The target was a YbaB/EbfC family DNA-binding protein from Mycobacteroides abscessus.

Target sequence: MTTPTTGQPAVSGPAARSAQEIFESLDDHGKNDFVDKELDDVYDGLDRLIKKLGALKVKVESEDGRMAVTVAYNGRTVELYMDDGLTTQRDHLSLEREANELAALAWKEIQRMRQEIENKAIEFMPPG

Starting binder: SEFEEEFKEFVKELEKMVEGELPSFQMAFLRQIIAKKEIKEKVLESMYKKASGKEKKRLALNISYVRKEIALAKALLNILENQ

Modelled complex:
């Protein structure tokens, strides 16, 4: 029988004291350090959220898979794929129209993902 | 001073927040920052009352920068709330 071991510290007895109870038990120097730690946690949460936003990109493919567009978090197209021969088989207006349609779909998905992250922003903040 | 450098870093954090273009997320973080810095101001004021000499002068400078940080954060929050 194998038991997974994570190396996590054991959780002791009853629930730990609240942050407010801990804060109020500290002398002035300890209170100052506690608040600095809480501020650091807020800034760390903000940095993680900004990085999560900055890493967003979405690839959308045409139904036949011969064209694909990748859009980054800021709406810019970062990659365009077209299958071999597509540019000789179709006129440029048709290709531009489809590429723009794919980019618009990708941007809509980016906006949905950004909204989802924003809706969860409170989860990145320390209890307060 | 060390507090001036901390202030410059705080301004950079506010600039990053504005560049994110997510107003509700910006306001939530600003409210947390303001609340915690107001607590820090009160703790520093308590330390100031008990301190003397060079430490008292250092605490006064620290308090003055914390107050500036709070004022900037509140100004930004007000701008965002009135959009």
């Amino acid at each position: 029988m194998t038991t997974p071991t994570t190396g996590q510290p054991a959780v002791s007895g009853p629930a730990a004291r609240s942050a407010q109870e801990i804060f109020e038990s500290l002398d002035d120097h300890g209170k100052n350090d506690f608040v600095d730690k809480e501020l650091d946690d807020v800034y760390d949460g903000l940095d993680r959220l900004i990085k999560k936003l900055g890493a967003l990109k979405v690839k959308v493919e045409s139904e036949d898979g011969r064209m694909a567009v990748t859009v980054a978090y800021n709406g810019r197209t970062v990659e365009l794929y077209m299958d071999d021969g597509l540019t000789t088989q179709r006129d440029h207006l048709s290709l531009e129209r489809e590429a723009n349609e794919l980019a618009a779909l990708a941007w809509k998905e980016i906006q949905r993902m950004r909204q989802e992250i924003e809706n969860k922003a409170i989860e990145f903040m320390p209890p307060g | 001073s060390e507090f001036e450098e901390e202030f410059k870093e705080f301004v950079k954090e506010l600039e990053k927040m504005v560049e994110g273009e997510l107003p509700s997320f910006q306001m939530a973080f600003l409210r947390q920052i303001i609340a915690k810095k107001e607590i820090k101001e009160k703790v520093l004021e308590s330390m100031y009352k008990k301190a003397s000499g060079k430490e008292k002068k250092r605490l006064a400078l620290n308090i003055s920068y914390v107050r500036k940080e709070i004022a900037l954060a509140k100004a930004l929050l007000n701008i965002l709330e009135n959009q």

All structures and effects on binding described here were inferred by computation, and none was measured.

## Variant 1: Leucine and arginine

F29→L and K36→R, both in the binder's second helix, ranked lower than the starting design, which remained the parent. F29 had covered target V42, G45, L46, L49 and M125, whereas leucine missed G45 and L49. Arginine kept the salt bridge to target E38 but left V42. Thinner hydrophobic packing was a plausible cause, though either edit could have been responsible.

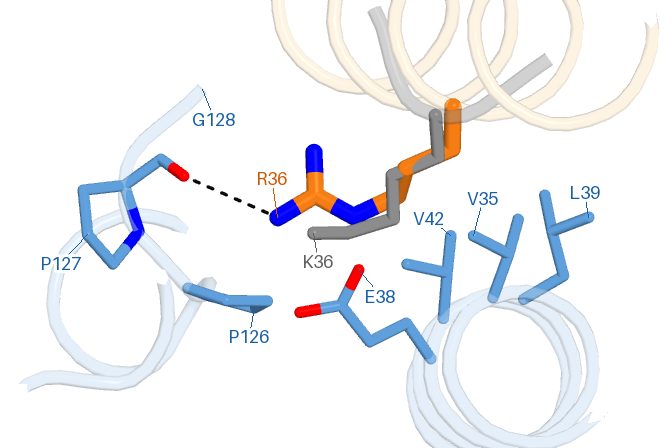
K36→R near target E38, L39, V42 and P127, with the old side chain gray, the new one orange and target residues blue. Dashes in these pictures mark polar contacts in a single prediction; only those that persist from model to model count as bonds in the text.

## Variant 2: Polar positions in helix 2

With K40→E and S46→N, the binder ranked far lower. K40 had formed a salt bridge with target D36 and a hydrogen bond with N32, while binder S46 had bonded to target D28. The variant could not be placed reliably, so repulsion between the new glutamate and D36 was only a likely explanation.

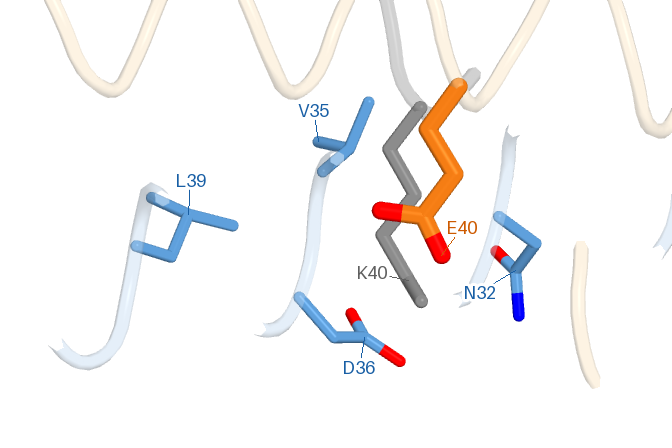
K40→E, overlaid on the parent's pose, beside target N32 and D36.

## Variant 3: A charge reversal in helix 1

The single edit E13→R ranked higher and became the parent. Glutamate had put a negative charge close to target D47. Arginine removed that mismatch and laid its long side chain against target Y43, both of which probably helped. Nearby, binder L22 and F25 also gained contacts.

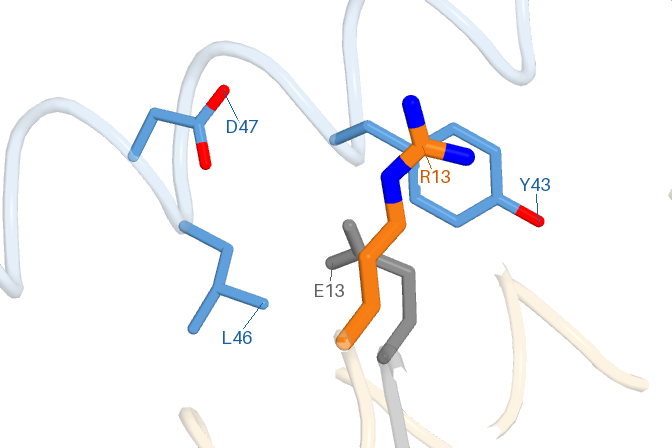
E13→R with target Y43, L46 and D47.

## Variant 4: Positions 32 and 36

Q32→F with K36→V, in helix 2, ranked about level with the parent and was not kept. Phenylalanine traded a hydrogen bond to the backbone of target P126 for packing against M125 and P126. Valine lost the salt bridge to target E38 but reached V35. The new nonpolar contacts may have offset the lost polar ones.

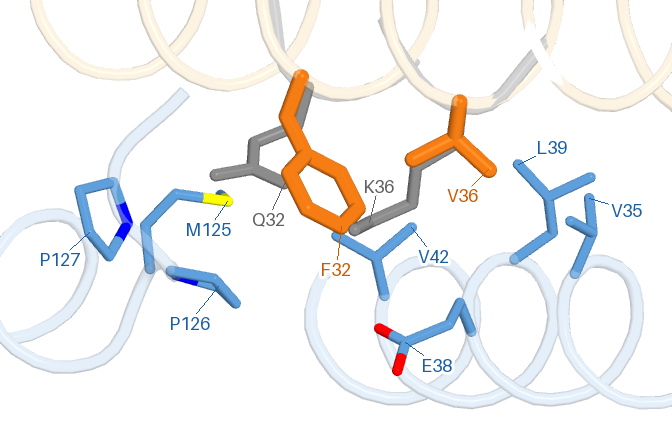
Q32→F and K36→V among target V35, E38, V42, M125 and P126.

## Variant 5: Neighbors in helix 2

The pair A28→F and F29→N ranked far lower. The new ring at 28 added target I122 to its contact with M125, but asparagine at 29 retained only target L46, giving up V42 and Y43. A small polar amide probably suited this nonpolar surface poorly, although the added bulk at 28 was not tested alone.

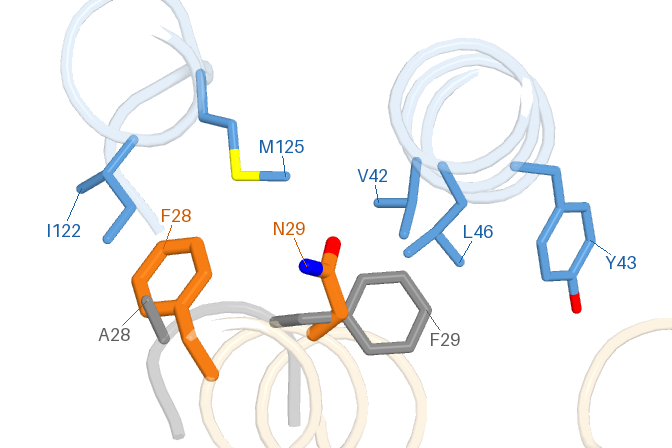
F29→N and A28→F with target V42, Y43, L46, I122 and M125.

## Variant 6: The far end of helix 2

S46→K and K50→T left the ranking essentially unchanged, and the parent stood. Threonine gave up the salt bridge from position 50 to target D28, while the new lysine at 46 formed one in place of serine's hydrogen bond. The aspartate seemed to accept a positive partner from either turn of the helix.

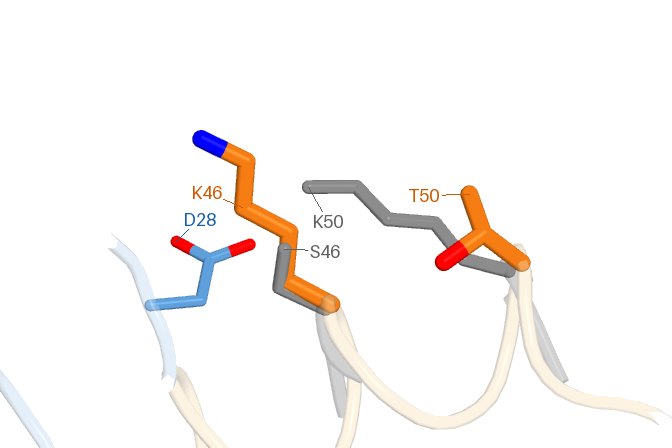
S46→K and K50→T beside target D28.

## Variant 7: Positions 25 and 33

A variant carrying F25→D and I33→F in helix 2 ranked far lower. F25 had nestled among target L46, L49, E118, A121, I122 and M125, where aspartate found no lasting contact. The binder shifted and lost its interactions with target R114 and E118. Since F33 still met target V42 and Y43, the likelier cause was an acid facing a largely hydrophobic patch bordered by glutamate.

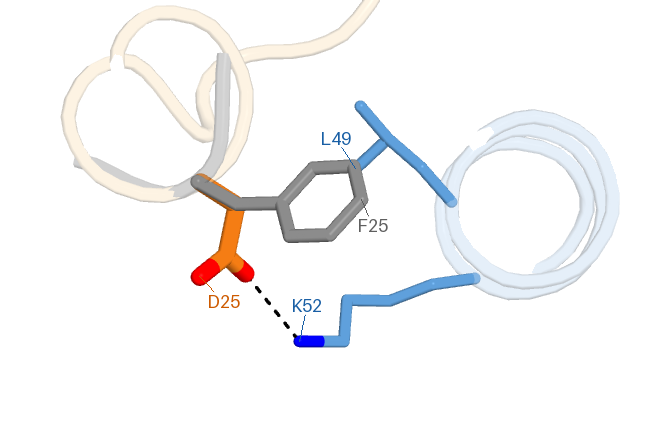
F25→D near target L49 and K52, with the parent overlaid on the new pose.

## Variant 8: The end of helix 1

G20→F ranked on a par with the parent and was not adopted. The ring reached target I50, L53, G54 and Y73, but the backbone hydrogen bond to target R114 disappeared, as did the contacts of binder F25 with target E118. Gains and losses appeared to cancel.

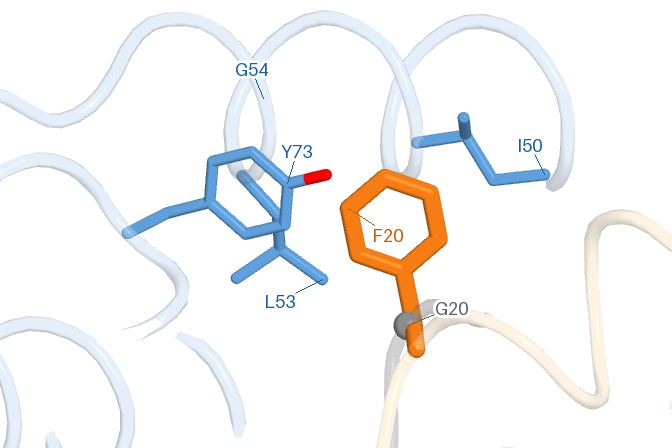
G20→F against target I50, L53, G54 and Y73.

## Variant 9: Either side of the loop

Together, G20→Y and S24→N ranked higher, and both were carried forward. Tyrosine covered target I50, L53, G54 and Y73 while preserving the backbone hydrogen bond to R114. Asparagine kept serine's backbone bond to target E118, and binder R13 gained a salt bridge to target D47. Adding a ring while retaining those bonds may have made the difference, but neither edit was isolated.

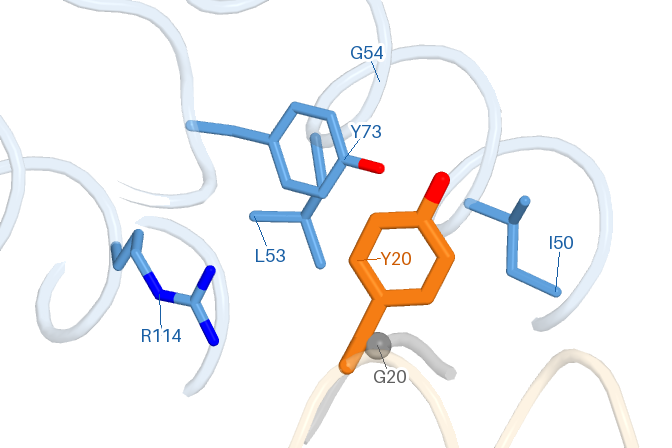
G20→Y with target I50, L53, G54, Y73 and R114.

## Variant 10: Positions 29 and 32

F29→T and Q32→M ranked lower than the new parent. Where F29 had rested on target V42, Y43 and L46, threonine only grazed V42 and M125. Methionine lay against target V42, M125 and P126 but lacked glutamine's hydrogen bond to the P126 backbone. Its packing apparently could not make up for the missing ring and bond.

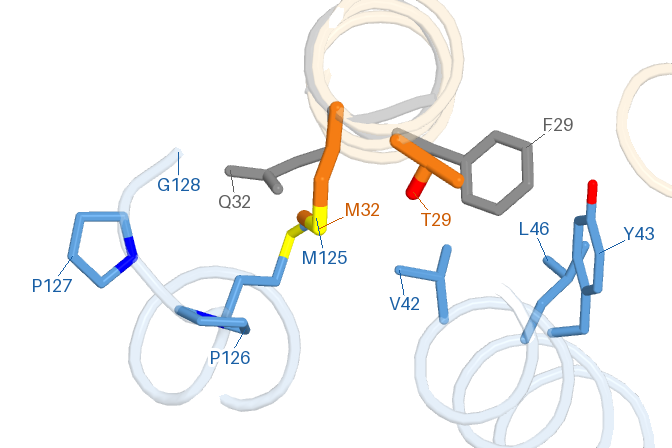
Q32→M and F29→T near target V42, Y43, L46, M125 and P126.

## Variant 11: Positions 29 and 44

The helix 2 edits F29→D and L44→M ranked lower. Aspartate scarcely reached target V42 and L46, and binder N24 and F25 lost their backbone bonds to target E118. Position 44 merely brushed target N32 with either side chain, so suspicion fell on the exchange of a hydrophobic ring for a short, charged group.

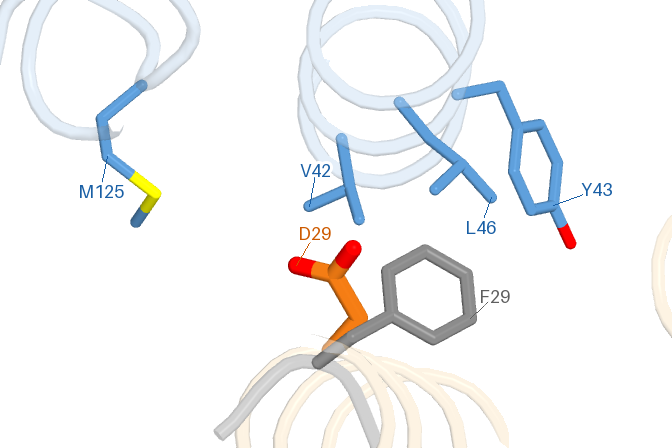
F29→D facing target V42, Y43, L46 and M125.

## Variant 12: A hydroxyl and a charge

F25→Y with M47→K made little difference to the ranking, and neither was retained. Tyrosine preserved the phenylalanine's contacts and added a hydrogen bond to the backbone of target L46. At the other end of helix 2, lysine stayed against target D28 but lost H29. The site around binder position 25 seemed to have room for a hydroxyl, with no evident benefit.

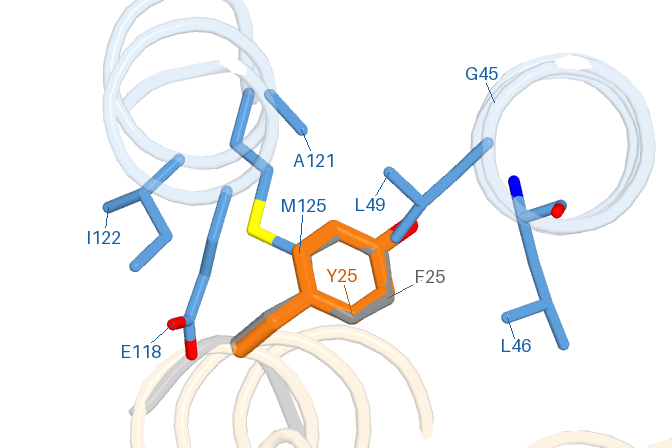
F25→Y among target L46, L49, E118, A121, I122 and M125.

## Variant 13: One edit in each of two helices

Combining R13→Q and F29→K gave a variant that ranked far lower. Glutamine lost the salt bridge to target D47 and only skimmed Y43 and L46. Lysine touched target V42 and M125 but also left Y43 and L46. Both helices thus withdrew from the same patch, which could account for the size of the drop.

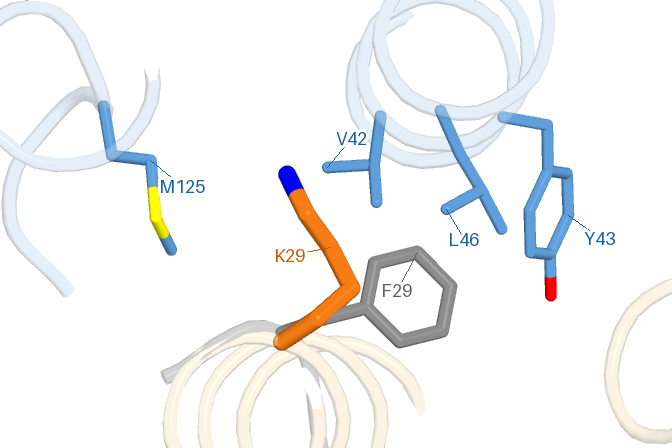
F29→K beside target V42, Y43, L46 and M125.

## Variant 14: The loop and the start of helix 2

E21→L and F25→T ranked higher, making this variant the parent. Loop residue E21 had hardly met target R114, whereas leucine settled against target L46, L49, L53 and E118, taking over part of the surface that F25 had covered. Threonine hydrogen-bonded to target E118 and touched I122, and binder L22 gained a backbone bond to E118. The edits appeared complementary, with leucine supplying hydrophobic cover and threonine serving the polar edge.

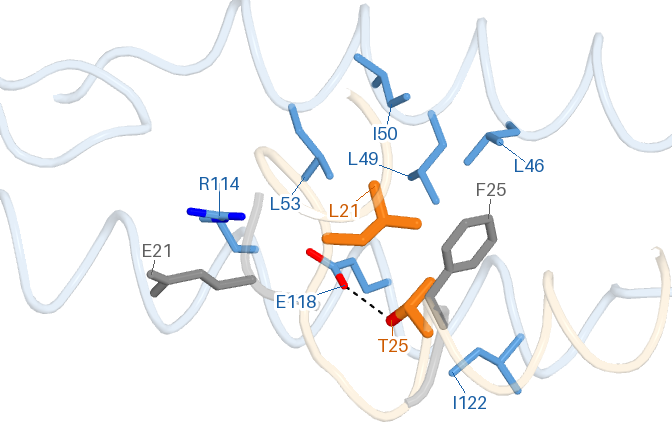
F25→T and E21→L with target L46, L49, L53, R114, E118 and I122.

## Variant 15: Opposite ends of the interface

Y20→F and S46→K ranked about even with the parent, which was retained. Phenylalanine kept the contacts with target I50, G54 and Y73 and the backbone bond to R114, suggesting that the tyrosine hydroxyl was dispensable here. Lysine again replaced a hydrogen bond to target D28 with a salt bridge.

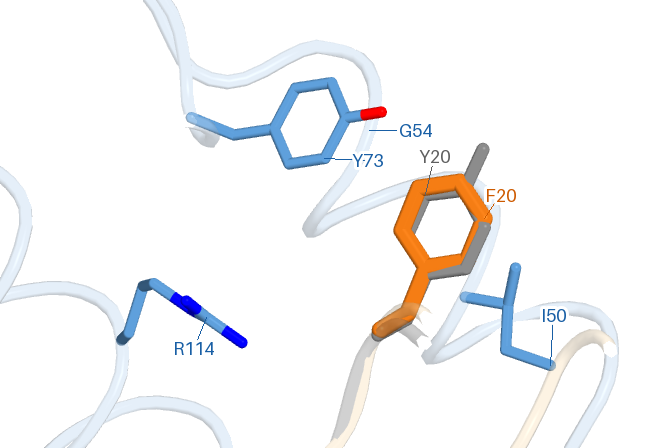
Y20→F against target I50, G54, Y73 and R114.

## Variant 16: Position 43

The ranking hardly moved with V43→A in helix 2, and the edit was set aside. Valine had touched target D28, K31 and N32, while alanine reached only N32. Packing against this polar stretch seemed to contribute little.

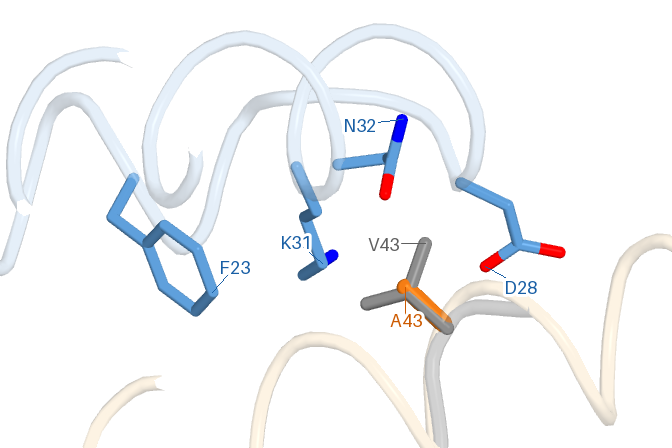
V43→A near target F23, D28, K31 and N32.

## Variant 17: Positions 25 and 37

T25→M paired with K37→F ranked lower. Methionine spread across target L49, A121 and M125 but lacked threonine's hydrogen bond to E118. Phenylalanine stayed on target L39 and lost lysine's hydrogen bond to Y43. Either lost bond might have outweighed the added packing, particularly as binder L21 already covered target L49.

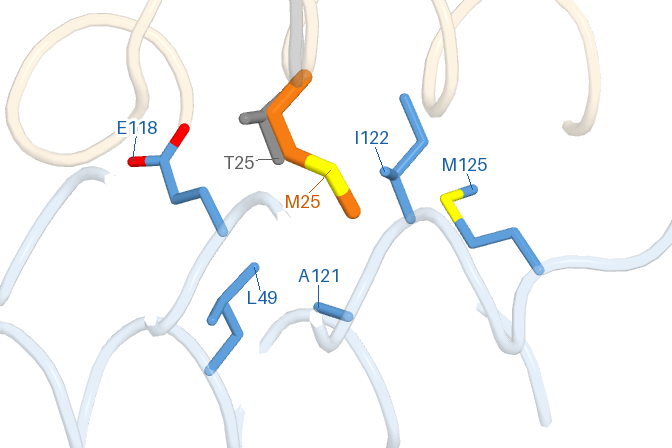
T25→M among target L49, E118, A121, I122 and M125.

## Variant 18: Positions 13 and 46

With R13→I and S46→H, the variant ranked alongside the parent and did not replace it. Isoleucine kept target Y43 but lost L46 and the salt bridge to D47. Binder K16 took up a bridge to that aspartate, which may have compensated. Histidine, like serine, hydrogen-bonded to target D28.

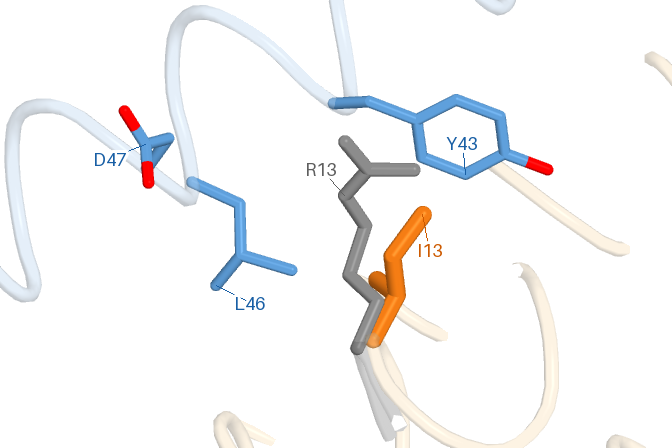
R13→I beside target Y43, L46 and D47.

## Variant 19: Adjacent asparagines

S46→N and M47→N ranked much the same as the parent and were not kept. N46 lost the hydrogen bond to target D28, while binder N47 stayed on D28 but left target H29. Tolerance of S46→N here pointed to K40→E as the main liability in variant 2, although the parents differed.

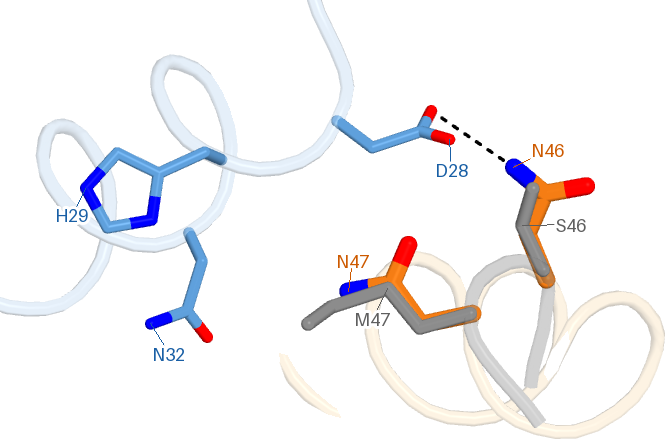
M47→N and S46→N with target D28, H29 and N32.

## What the predictions favored

Variant 14 was the best design overall. It carried E13→R, G20→Y, E21→L, S24→N and F25→T, ranked far higher than the start and had a confidently predicted interface.

Final binder: SEFEEEFKEFVKRLEKMVEYLLPNTQMAFLRQIIAKKEIKEKVLESMYKKASGKEKKRLALNISYVRKEIALAKALLNILENQ

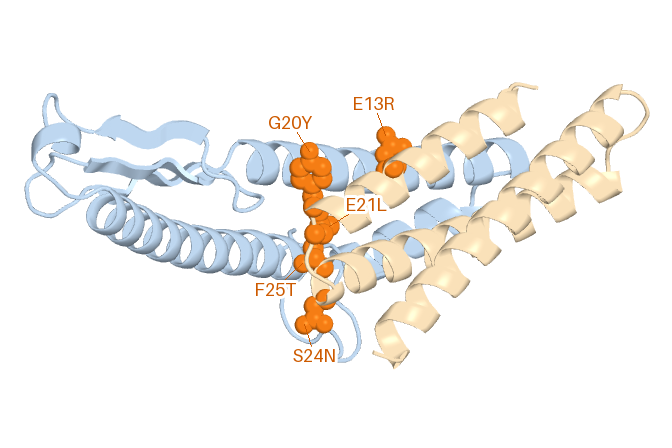
The final complex, with the target pale blue, the binder pale orange and side chains that differ from the start as orange spheres.

The predictions favored a hydrophobic center over target V42, Y43, L46, L49 and M125, with phenylalanine at binder position 29. Every variant that replaced it ranked lower, although each carried a second edit. Target L46 and L49 were also covered either by an aromatic ring at binder 25 or, more favorably, by leucine at 21 paired with a threonine at 25 that bonded to target E118. An aromatic ring at binder 20 suited target I50, G54 and Y73, apparently best when the backbone bond to R114 survived.

Around that center, the predictions favored complementary charge: arginine over glutamate at binder 13, near target D47, and probably lysine at binder 40, opposite target D36. Binder positions 43, 46, 47 and 50, around target D28, accepted varied side chains. The changes to avoid were acids at binder 13, 25, 29 or 40, and smaller or polar replacements for F29. Trading hydrogen bonds for extra nonpolar contact brought no predicted gain in binding.